# Mutations in an antibody against a LacI/GalR-like sensor domain protein

The target is a transcriptional regulator LacI/GalR-like sensor domain-containing protein from Actinomycetes.

Target sequence: MVQEASTATSEPVPRTRSVHRVPVPPVSRRAVDTDQAGGARDAVRHLLGLGHRTVWHLAGPPESFAAERRAAAWRATLRAAGRAVPPAVRGDWSAESGYLAGLRLAEEPGCTAVFAANDQMALGLLRALHERGRAVPGEVSVVGFDDIPESGSFIPPLTTVHQDFAEVGRRLVEGVLHQVRADAPRRGTALVPTRLVTRASTAPPPPG

Starting antibody, heavy and light variable domains: VH: DVQLQESGPGLVKPSQSLSLTCSVTGYSLDSHSLWNWIRQFPGNKLEWMGYISYDGKTFYNPSLKNRVSITRDTSKNQFFLKLNSVTAEDTARYYCTRRYSIFGYWGQGTLVTVSA VL: DIVMTQSQKFMSTSVGDRVSITCKASQNIYDLLAWYQQKPGQSPKLLIYSGDRRGTGVPDRFTGSGSGTDFTLTINNMKSEDLADYFCQQYLSKAPTFGAGTKLELK

The two are predicted to dock like this:
């Protein structure tokens, strides 16, 4: 049986994946995913480390496993640091939804840092902040997620979390080959590490 | 604290230009925000006129295009309204305001009467 | 232009009442709506933003509700200091627009 894998991408694709159910003893399928929680934690810790009192979250849709893992990690990281958790603002992964969310976030008192759940929503957020006179990074810091090829060409170039999708694919193939050879089954979820890529969209909060 | 104060002539003749100054204290106008002019007519109707941003870009109410300009002098921390070719319909209380798209900081307003 | 309509220009009320002021947008503005209070001789004061969030220092008897095109400002347990003009404002567009206002008066 081919391994079911959750989608690790946060690009605006319309689905979360589930497939089929069978009664044979489950061939223990190793789910492979990127370290959603670790990436989100690193993004939030980066912003807290710059001196921001808290971090707002532009979250993906609640039906997405990746979106909910990132949102849960954002909340947990703020709580572990003793920081207030603002209400999340939701988008649908698209740049347009990031723009509309940005119009709301631009007016939030004390919002100096935003963790956007993917880079496309970060793009829309950057446009909204610019149009409404909130300087990035001078007033509002923005961190994205994915490190899409375009993210270094955003204005400003986007600090974001890199996901190694090629390594996810490699480990999925390796897991299938392991099961075919009837070796000892692997269990649980293998996590591909993520890393923060620092560019130009983050800075210490403004004084006062 | 951020404070905004309007100043300028209270009486302007028709066909002339209305010129107002907003003096800002407690905050540098080239740091952040949009710096706006809003007027309130007799009968209470509010009209947003335009802004100049912290980085010097302007955007004007399309209903006032060709008549309005907003400029600034960052060395004095002031921004300015000029409204050309005024008529009695431009009689209003003129406010300067600060923030992004919501107006959280207002001056006291200055009444400008357009009359012969 | 996005037209903001406050159909009631005047509303009569009494201290202690629950008062609801309505505002209708000519198109979907999502929740990008603010409410202002203006007392005689004063500048407008921000009460509500994002449709339902109170500004700094605004008492919790003021609540905002609605989304899309229909919005309501509600004053619970109306007090004499709440007698004022109330304006809605959309900020979806770069050119914000205001309703014509609703004046609260004593019965």
């Amino acid at each position: 049986m081919v391994q079911e894998a959750s989608t690790a991408t946060s690009e605006p694709v319309p689905r979360t994946r589930s497939v089929h159910r069978v009664p044979v003893p489950p061939v223990s399928r190793r789910a492979v995913d990127t370290d959603q929680a670790g990436g989100a934690r690193d993004a939030v810790r980066h912003l807290l480390g710059l001196g921001h009192r808290t971090v707002w979250h532009l979250a993906g849709p609640p039906e997405s496993f990746a979106a909910e893992r990132r949102a849960a990690a954002w909340r947990a990281t703020l709580r572990a640091a003793g920081r207030a958790v603002p209400p999340a603002v939701r988008g649908d992964w698209s740049a347009e939804s990031g723009y509309l969310a940005g119009l709301r976030l631009a007016e939030e008192p004390g919002c100096t840092a935003v963790f956007a759940a993917n880079d496309q929503m970060a793009l829309g957020l950057l446009r909204a902040l610019h149009e409404r006179g909130r300087a990035v990074p001078g007033e509002v810091s923005v961190v994205g997620f994915d490190d899409i090829p375009e993210s270094g060409s955003f204005i400003p170039p986007l600090t974001t979390v890199h996901q190694d999708f090629a390594e996810v694919g490699r480990r999925l193939v390796e897991g299938v080959l392991h099961q075919v050879r009837a070796d000892a089954p692997r269990r649980g979820t293998a996590l591909v590490p993520t890393r923060l890529v620092t560019r130009a969209s983050t800075a210490p909060p403004p004084p006062g | 604290d951020v404070q905004l104060q309007e100043s300028g002539p209270g009486l302007v003749k028709p066909s002339q230009s209305l010129s107002l100054t907003c003096s800002v204290t407690g905050y540098s106008l080239d740091s952040h925000s949009l710096w706006n002019w809003i007027r309130q007519f007799p009968g209470n109707k509010l009209e947003w006129m335009g802004y100049i941003s912290y980085d010097g870009k302007t955007f004007y109410n399309p209903s006032l295009k060709n008549r309005v300009s907003i400029t600034r002098d960052t060395s004095k921390n002031q921004f300015f309204l000029k409204l050309n070719s005024v008529t009695a319909e431009d009689t209003a209380r003129y406010y300067c305001t600060r923030r992004y798209s919501i107006f959280g900081y207002w001056g006291q307003g200055t009444l400008v009467t357009v009359s012969a | 232009d996005i037209v903001m309509t406050q159909s009631q220009k005047f509303m009569s009320t009494s201290v202690g009442d629950r008062v609801s002021i309505t505002c209708k947008a000519s198109q979907n503005i999502y929740d990008l709506l603010a409410w202002y209070q203006q007392k005689p001789g004063q500048s407008p004061k921000l009460l509500i933003y994002s449709g339902d969030r109170r500004g700094t220092g605004v008492p919790d008897r003021f609540t905002g509700s609605g989304s899309g095109t229909d919005f309501t400002l509600t004053i619970n347990n109306m007090k004499s200091e709440d007698l004022a003009d109330y304006f809605c404002q959309q900020y979806l567009s770069k050119a914000p627009t205001f309703g014509a206002g609703t004046k609260l008066e004593l019965k």

Nothing here was tested at the bench: the structures and the effects on binding are all a model's predictions.

## Heavy Tyr100 to Val, light Tyr30 to Ser, light Tyr49 to Thr

The first mutant replaces three tyrosines, numbered, like every residue here, sequentially along each chain. The interface with the target after these mutations is predicted to be far less stable, so the starting design remains the baseline. There, heavy Tyr100, in CDR-H3, packs on target Arg132, Gly133, Arg134 and Glu139 and hydrogen-bonds to Arg134 and Glu139. Light Tyr30, in CDR-L1, packs on Leu100, and light Tyr49, a framework residue, packs on Glu108 and Pro109 and hydrogen-bonds to Glu108. The model cannot place the mutant reliably, so its new contacts are unknown. One likely factor is that valine's nonpolar side chain cannot replace the hydrogen bonds of Tyr100, but the three mutations are not separated.

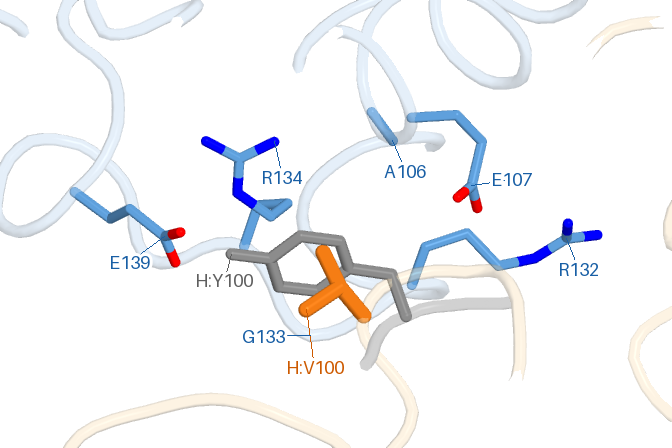
Heavy Tyr100 to Val, with the old side chain in gray, the new one in orange and target residues including Arg132, Arg134 and Glu139 in blue. In every panel, a dashed line is a polar contact in that particular model; only those that persist from model to model count as bonds in the text.

## Light Leu32 to His, light Leu92 to Asn

This mutant changes two light-chain leucines, one in CDR-L1 and one in CDR-L3. Annotation for the binder: the pair is predicted to make it bind the target far worse, and the baseline stands. Leu32 packs on target Leu103 and Arg104, while Leu92 hydrogen-bonds to Arg132 through its backbone. Again the model offers no dependable pose. Histidine is more polar than leucine, which probably suits the contact with Leu103 poorly; how much Asn92 contributes is unclear.

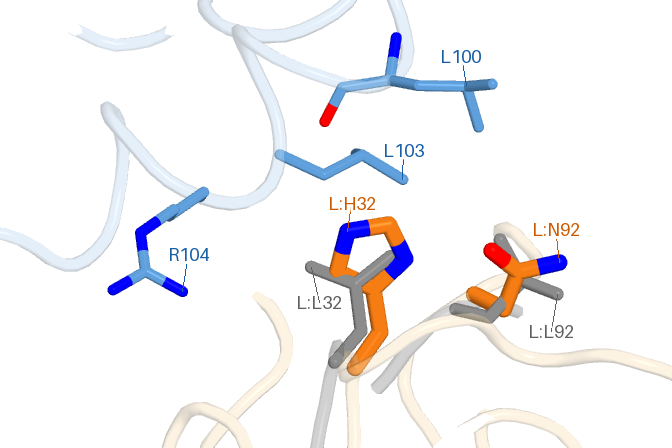
Light Leu32 to His and Leu92 to Asn, with target Leu100, Leu103 and Arg104.

## Heavy Ser101 to Lys, light Tyr49 to Leu, light Ser93 to Arg

Here one mutation falls in CDR-H3, one in the light framework and one in CDR-L3. In this variant, the bond with the target is predicted to be about as strong as in the baseline, which is kept. Heavy Lys101 retains the backbone hydrogen bond to target Glu107 and packs on Pro109, but loses serine's hydrogen bond to Arg132. Light Leu49 gives up the hydrogen bond to Glu108 and packs on Glu107 instead. Light residue 93 makes only slight contact with Arg132, before and after. The gains and losses plausibly offset one another.

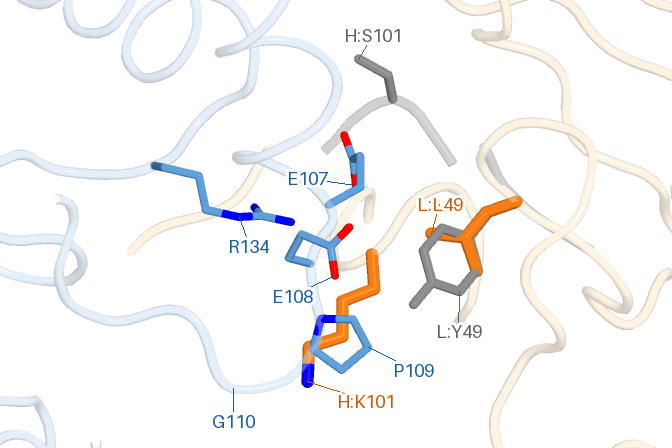
Heavy Ser101 to Lys and light Tyr49 to Leu, with the old binder laid onto the new pose and target Glu107, Glu108 and Pro109 among the residues drawn.

## Heavy His32 to Ser, heavy Tyr100 to Asn

These mutations sit in CDR-H1 and CDR-H3. With both introduced, the predicted affinity of the binder for the target rises, and this mutant becomes the baseline. His32 had packed on target Glu139; Ser32 hydrogen-bonds to Glu139 and, through its side chain, to the backbone of Gly133. Asn100 gives up tyrosine's broad packing and hydrogen bonds, leaving light contact with Ala106, Glu107 and Arg134. A small polar side chain at position 32 seems well matched to this polar patch, though the pair was only modelled together.

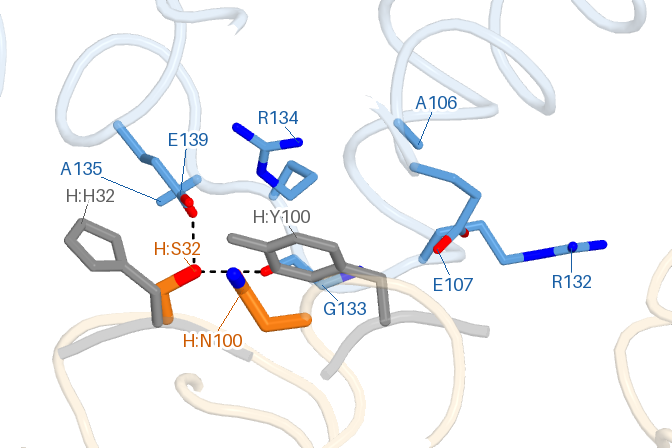
Heavy His32 to Ser and Tyr100 to Asn, with target Gly133, Arg134 and Glu139 among the residues drawn.

## Heavy Phe59 to Leu, heavy Ile102 to Val, light Tyr91 to Phe

This mutant carries conservative changes in CDR-H2, CDR-H3 and CDR-L3. It should, by prediction, bind the target more tightly than the baseline, and it replaces it. Heavy residue 59 has no steady target contact in either form. Val102 still packs on target Glu107 and adds a backbone hydrogen bond to it. Light Phe91 keeps the backbone hydrogen bond to Arg132 but moves its packing from Glu107 to Leu103, and heavy Ser101 now packs on Glu107. Phenylalanine, lacking tyrosine's hydroxyl, is probably the better partner for a leucine; the share of each mutation remains unknown.

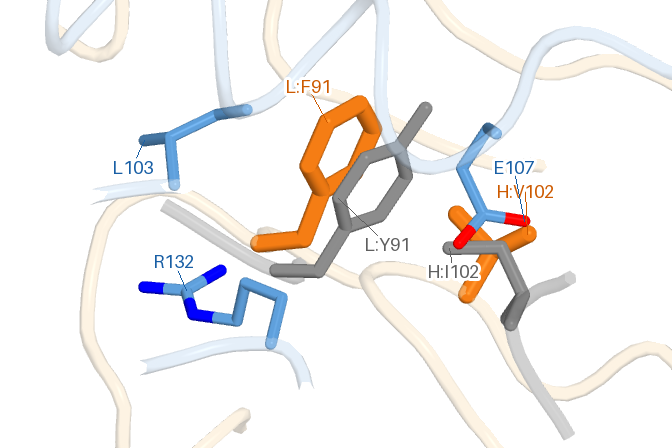
Light Tyr91 to Phe and heavy Ile102 to Val, with target Leu103, Glu107 and Arg132.

## Heavy Ser32 to Arg, heavy Ser33 to Thr

Two neighbours in CDR-H1 change together. The interface with the target after this double mutation is predicted to be far less stable, and the baseline is unchanged. Arg32 packs on target Ala135 and Glu139 but loses both of serine's hydrogen bonds. At position 33, the backbone-to-backbone hydrogen bond with Gly133 disappears, leaving Thr33 in slight contact. The larger side chains may crowd this spot, but which matters more cannot be told.

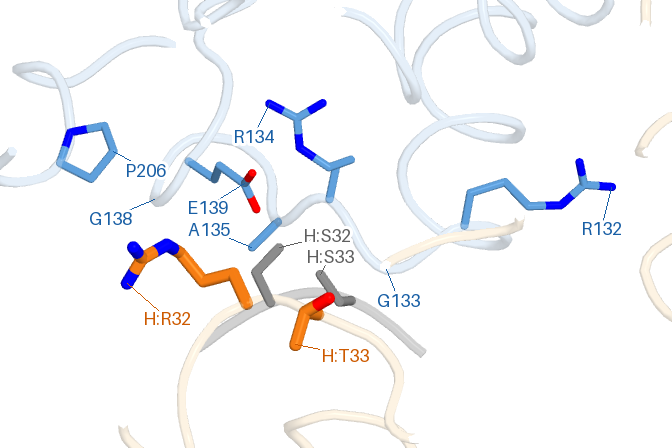
Heavy Ser32 to Arg and Ser33 to Thr, with target Gly133, Ala135 and Glu139 among the residues drawn.

## Heavy Ser32 to Val, heavy Asn100 to Glu

Position 32 changes again, this time alongside CDR-H3 position 100. Annotation for the binder: these mutations are predicted to make it bind the target far worse, so the baseline holds. In that baseline, Ser32 hydrogen-bonds to target Glu139 and the Gly133 backbone, while Asn100 packs on Ala106 and Arg134 and its side chain hydrogen-bonds to the backbone of Arg132. The mutant has no trustworthy pose. Valine cannot make serine's side-chain hydrogen bonds, a plausible part of the loss. Glu100 is harder to read, since a negative charge near two arginines might have been expected to help.

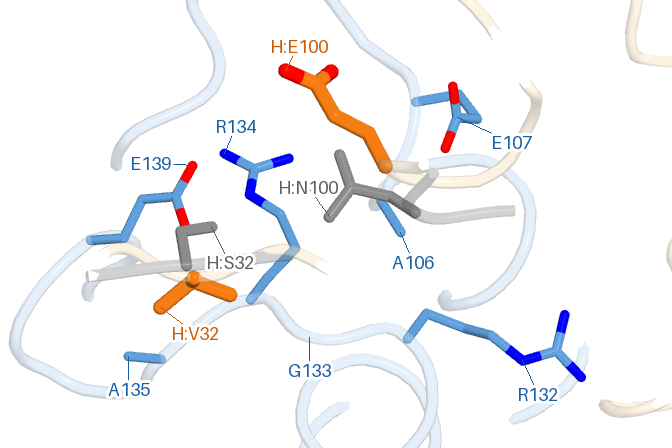
Heavy Asn100 to Glu and Ser32 to Val, with the variant laid onto the earlier design's pose and target Arg132, Gly133 and Glu139 among the residues drawn.

## Heavy Leu34 to Pro, light Tyr49 to Arg

One mutation is in CDR-H1, the other in the light framework. In this variant, the bond with the target is predicted to be far weaker than in the baseline, which stays. Pro34 still packs on target Gly133 but no longer on Arg132. Light Arg49 trades packing on Glu107 for a salt bridge with Glu108 and packing on Pro109. Heavy Tyr51 also gains a side-chain hydrogen bond to the Glu131 backbone. These gains do not rescue the mutant, perhaps because proline's rigidity disturbs the CDR-H1 loop.

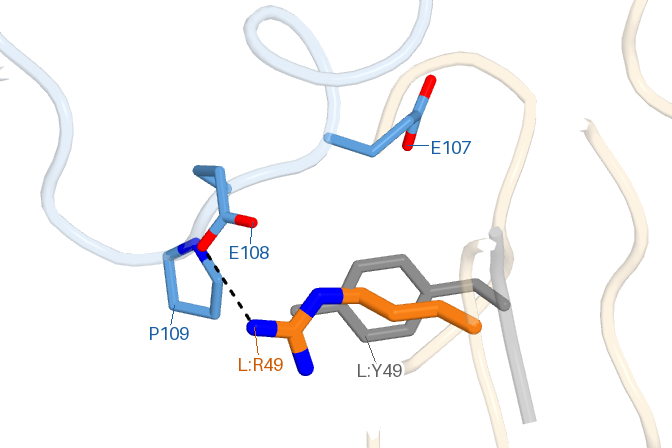
Light Tyr49 to Arg, with target Glu107, Glu108 and Pro109.

## Heavy Val102 to Arg, light Tyr49 to Asn, light Leu92 to Glu

This mutant puts polar or charged side chains at three positions. With them introduced, the predicted affinity of the binder for the target falls by a large margin, and the baseline is retained. Arg102 keeps its backbone hydrogen bond to target Glu107 but packs on Pro109 instead. Light Asn49 hydrogen-bonds to the Glu107 backbone, and Glu92 preserves the backbone hydrogen bond to Arg132. Elsewhere, heavy Ser101 loses its backbone hydrogen bond to Glu107 and Asn100 its packing on Arg134, while heavy Arg99 gains a salt bridge with Glu107. The contacts do not fully explain so large a drop.

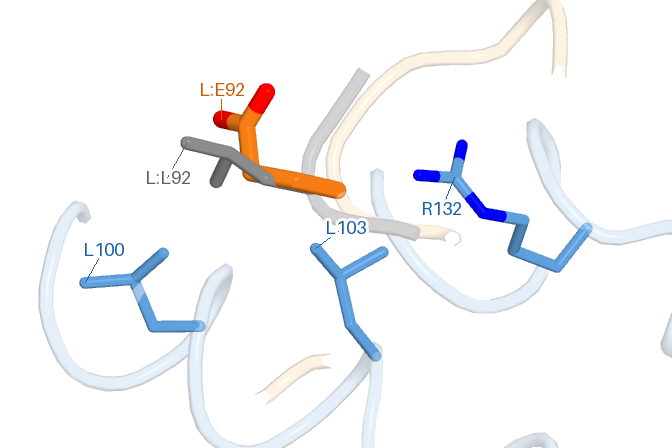
Light Leu92 to Glu, with target Leu100, Leu103 and Arg132.

## Heavy Tyr27 to Leu, heavy Ser32 to Tyr

Both mutations are in CDR-H1. This variant should, by prediction, bind the target less tightly than the baseline, which is kept. Tyr27 only grazes target Glu139, and Leu27 has no steady contact. Tyr32 packs on Ala135, Gly138 and Glu139 but forfeits serine's hydrogen bonds to Glu139 and the Gly133 backbone. The added bulk apparently does not repay that polar loss, although Leu27 may contribute.

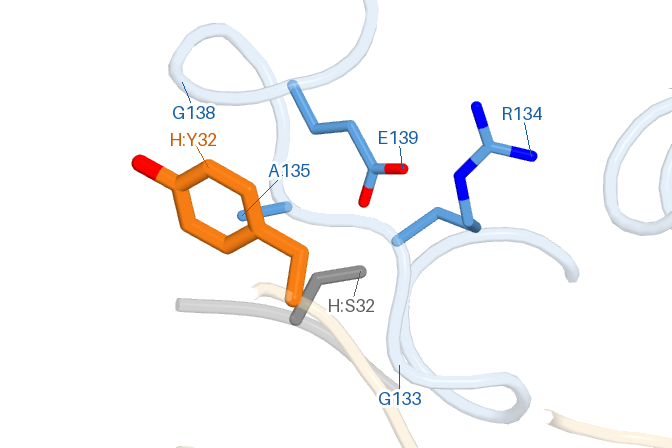
Heavy Ser32 to Tyr, with target Gly133, Ala135, Gly138 and Glu139 among the residues drawn.

## Heavy Ser32 to Arg, light Phe91 to Tyr

Arginine returns at heavy position 32, now paired with a tyrosine in CDR-L3. The interface with the target after these mutations is predicted to be less stable, so the baseline does not move. Arg32 forms a salt bridge with target Glu139 and packs on it and Pro206, but the hydrogen bond to the Gly133 backbone is gone. Light Tyr91 keeps its backbone hydrogen bond to Arg132 and loses the packing on Leu103. The more polar ring probably suits that leucine less well; the two effects are not separated.

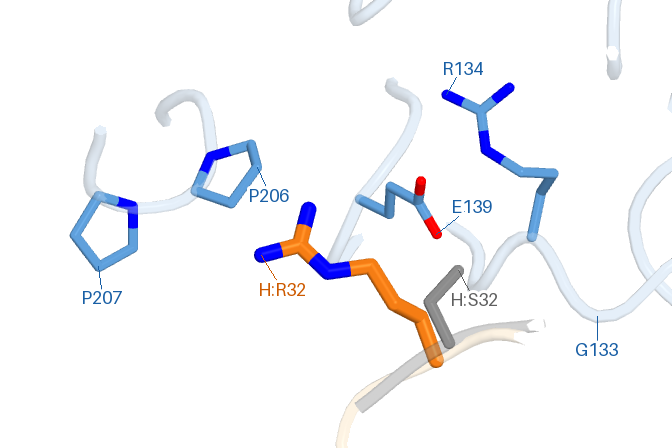
Heavy Ser32 to Arg, with target Gly133, Glu139 and Pro206 among the residues drawn.

## Heavy Ser101 to Gly, heavy Gly104 to Arg

Within CDR-H3, one side chain is removed and another added. Annotation for the binder: the pair is predicted to make it bind the target better, and it becomes the baseline. Gly101 keeps the backbone hydrogen bond to target Glu107 but loses serine's side-chain hydrogen bond to the Leu103 backbone and its packing on Glu107. Position 104, previously without steady contact, now packs on Pro109 and hydrogen-bonds through its side chain to the Glu107 backbone. Asn100 also packs on Arg132. Arginine's long, polar side chain probably supplies much of the new contact, but neither mutation was modelled alone.

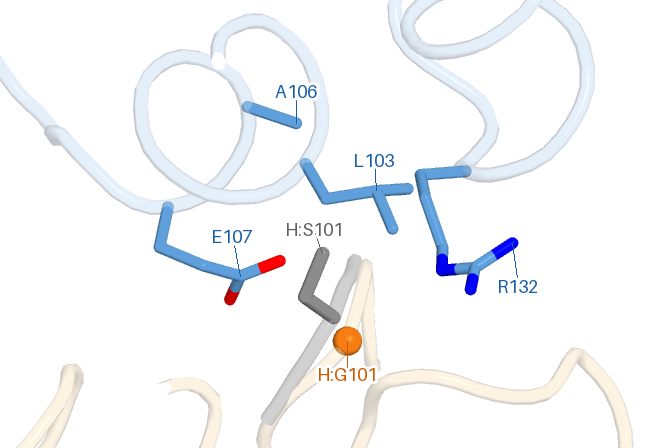
Heavy Ser101 to Gly, with target Leu103, Ala106, Glu107 and Arg132.

## Heavy Val102 to Pro, heavy Arg104 to Pro, light Tyr49 to Asp

Two prolines enter CDR-H3 and an aspartate enters the light framework. In this variant, the bond with the target is predicted to be far weaker than in the baseline, which remains. Pro102 packs on target Glu107 but loses the backbone hydrogen bond, and Pro104 has no steady contact. Asn100 loses its hydrogen bond to the Arg132 backbone and its packing on Arg132 and Arg134. Light Asp49 merely brushes Glu107 and drops the hydrogen bond to Glu108; its negative charge is probably unwelcome beside two glutamates.

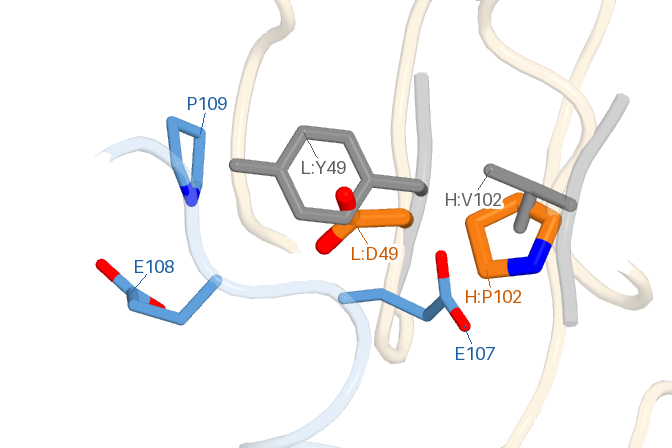
Light Tyr49 to Asp and heavy Val102 to Pro, with target Glu107, Glu108 and Pro109.

## Light Asp31 to Ser, light Arg53 to Thr

This mutant removes two charges, in CDR-L1 and CDR-L2. With both mutations introduced, the predicted affinity of the binder for the target holds roughly steady, and the baseline stays. Asp31 loses its salt bridge with target Arg104, and Arg53 its salt bridge with Glu108; neither replacement makes steady contact. Light Ser93 also loses its backbone hydrogen bond to Arg132. Removing Arg53 does relieve a like-charge approach to Arg104, which may offset part of the cost.

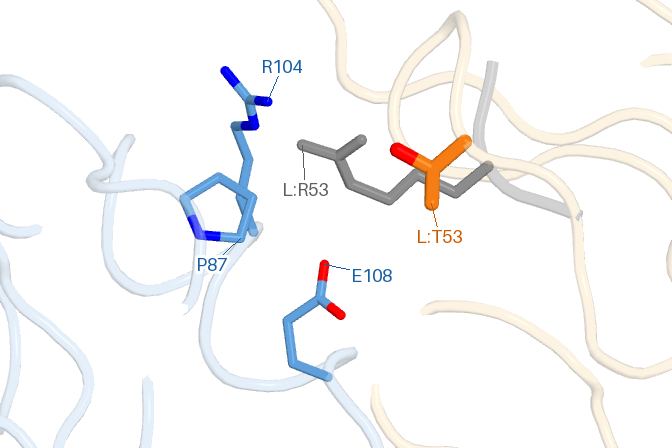
Light Arg53 to Thr, with target Pro87, Arg104 and Glu108.

## Heavy Ser31 to Arg, light Lys94 to Arg

These mutations lie in CDR-H1 and CDR-L3. The variant should, by prediction, bind the target about as well as the baseline, which is not replaced. Heavy Ser31 lightly touches target Ala135, whereas Arg31 lightly touches Pro206 and Pro207. Light Arg94 packs on Glu131 just as Lys94 did, though it also sits near the like-charged Arg132. Lysine and arginine share a positive charge, which probably explains why little changes there.

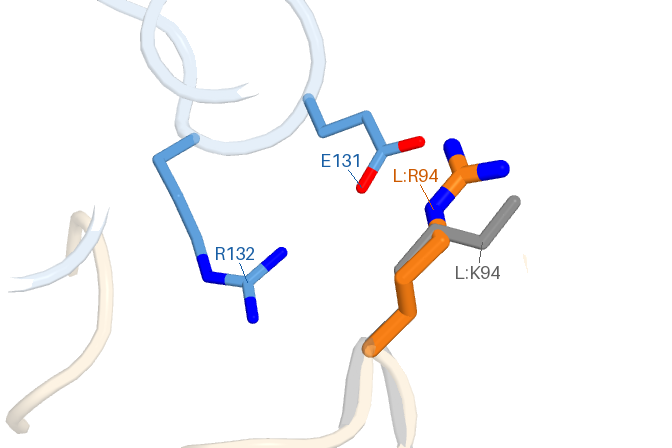
Light Lys94 to Arg, with target Glu131 and Arg132.

## Heavy Leu34 to Val, heavy Tyr54 to Asp, light Ser93 to Asn

This mutant alters CDR-H1, CDR-H2 and CDR-L3. The interface with the target after these mutations is predicted to be less stable, and the baseline holds. Val34 has only light contact where Leu34 packed on target Arg132. Asp54 loses tyrosine's packing on Gly133 and Ala135, and Asn93 loses the backbone hydrogen bond to Arg132. The backbone pairing of heavy Ser33 with Gly133 and the hydrogen bond from Ser32 to Glu139 also vanish. Losing the large aromatic side chain at 54 is a likely contributor, but not an isolated one.

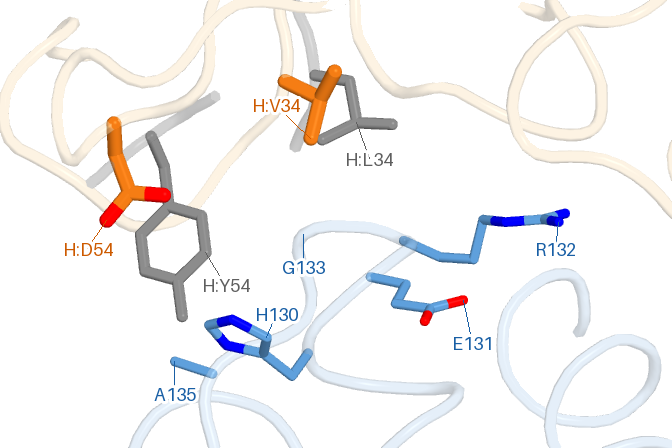
Heavy Leu34 to Val and Tyr54 to Asp, with target Arg132, Gly133 and Ala135 among the residues drawn.

## Light Tyr30 to Asn, light Tyr49 to Phe, light Ser93 to Thr

All three mutations are in the light chain. Annotation for the binder: they are predicted to make it bind the target no differently, to within a small margin, so the baseline stands. Asn30 touches target Leu100 only lightly, where Tyr30 packed on it. Phe49 still packs on Glu107 but loses the contacts with Glu108, including the hydrogen bond. Thr93 loses the backbone hydrogen bond to Arg132, while light Leu32 regains packing on Arg104. Phenylalanine keeps the aromatic ring, which may be enough at position 49.

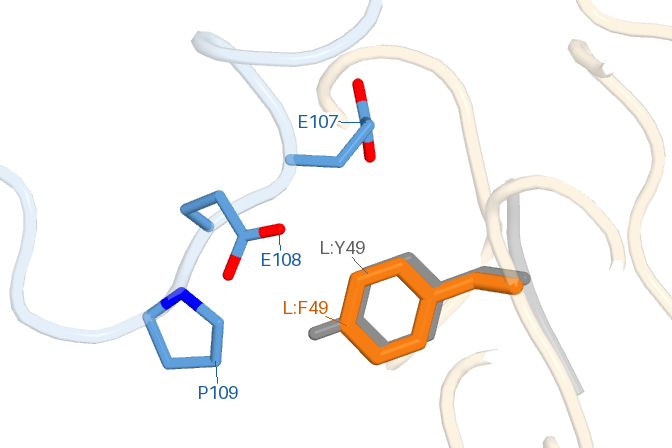
Light Tyr49 to Phe, with target Glu107, Glu108 and Pro109.

## The final design

The best design overall is the mutant that introduced heavy Gly101 and Arg104. It also carries heavy Ser32, Leu59, Asn100 and Val102, and light Phe91. It is predicted to bind far better than the starting antibody.

Final antibody, heavy and light variable domains: VH: DVQLQESGPGLVKPSQSLSLTCSVTGYSLDSSSLWNWIRQFPGNKLEWMGYISYDGKTLYNPSLKNRVSITRDTSKNQFFLKLNSVTAEDTARYYCTRRNGVFRYWGQGTLVTVSA VL: DIVMTQSQKFMSTSVGDRVSITCKASQNIYDLLAWYQQKPGQSPKLLIYSGDRRGTGVPDRFTGSGSGTDFTLTINNMKSEDLADYFCQQFLSKAPTFGAGTKLELK

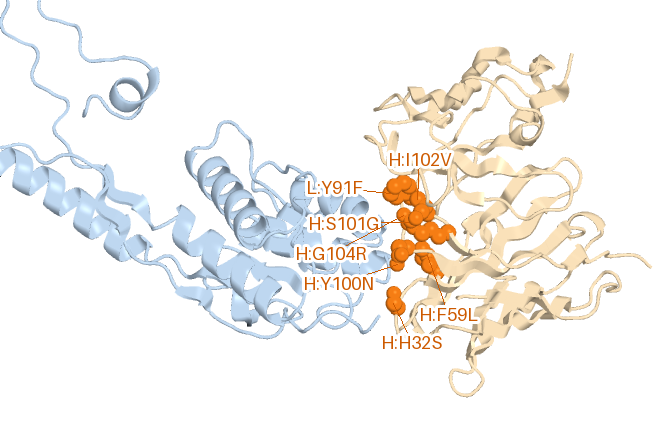
The whole final complex, with the target in pale blue, the binder in pale orange and the side chains that differ from the start as orange spheres.

## What this target wants from a binder

The predictions favor a heavy chain that meets target Glu107, Arg132, Gly133 and Glu139 with small or polar side chains and an undisturbed backbone. At heavy position 32, serine is favored; arginine, valine and tyrosine all appear in weaker mutants, though never alone. Ser33 is best left in place for its backbone pairing with Gly133, and Leu34 and Tyr54 for their packing, with the same caution about combined mutations.

In CDR-H3, the predictions favor asparagine at 100 over valine or glutamate, and valine at 102 over arginine or proline. Position 101 accepts glycine, needing only its backbone to reach Glu107. Arginine at 104 adds contact with Glu107 and Pro109, and proline there accompanies a large loss.

On the light chain, hydrophobic side chains are favored facing Leu103: leucine at 32 and phenylalanine at 91. Leu92 also seems worth keeping, since both polar replacements accompany large losses, even though its modelled contact is through the backbone. Position 49 tolerates leucine or phenylalanine, while threonine, arginine, asparagine and aspartate occur only in much weaker mutants. Positions 30, 31, 53, 93 and 94 look more forgiving, so they offer room for change but little predicted gain so far.

Above all, the predictions warn against prolines in the heavy-chain loops, against negative charge beside Glu107 and Glu108, and against trading Ser32's hydrogen bonds for bulk.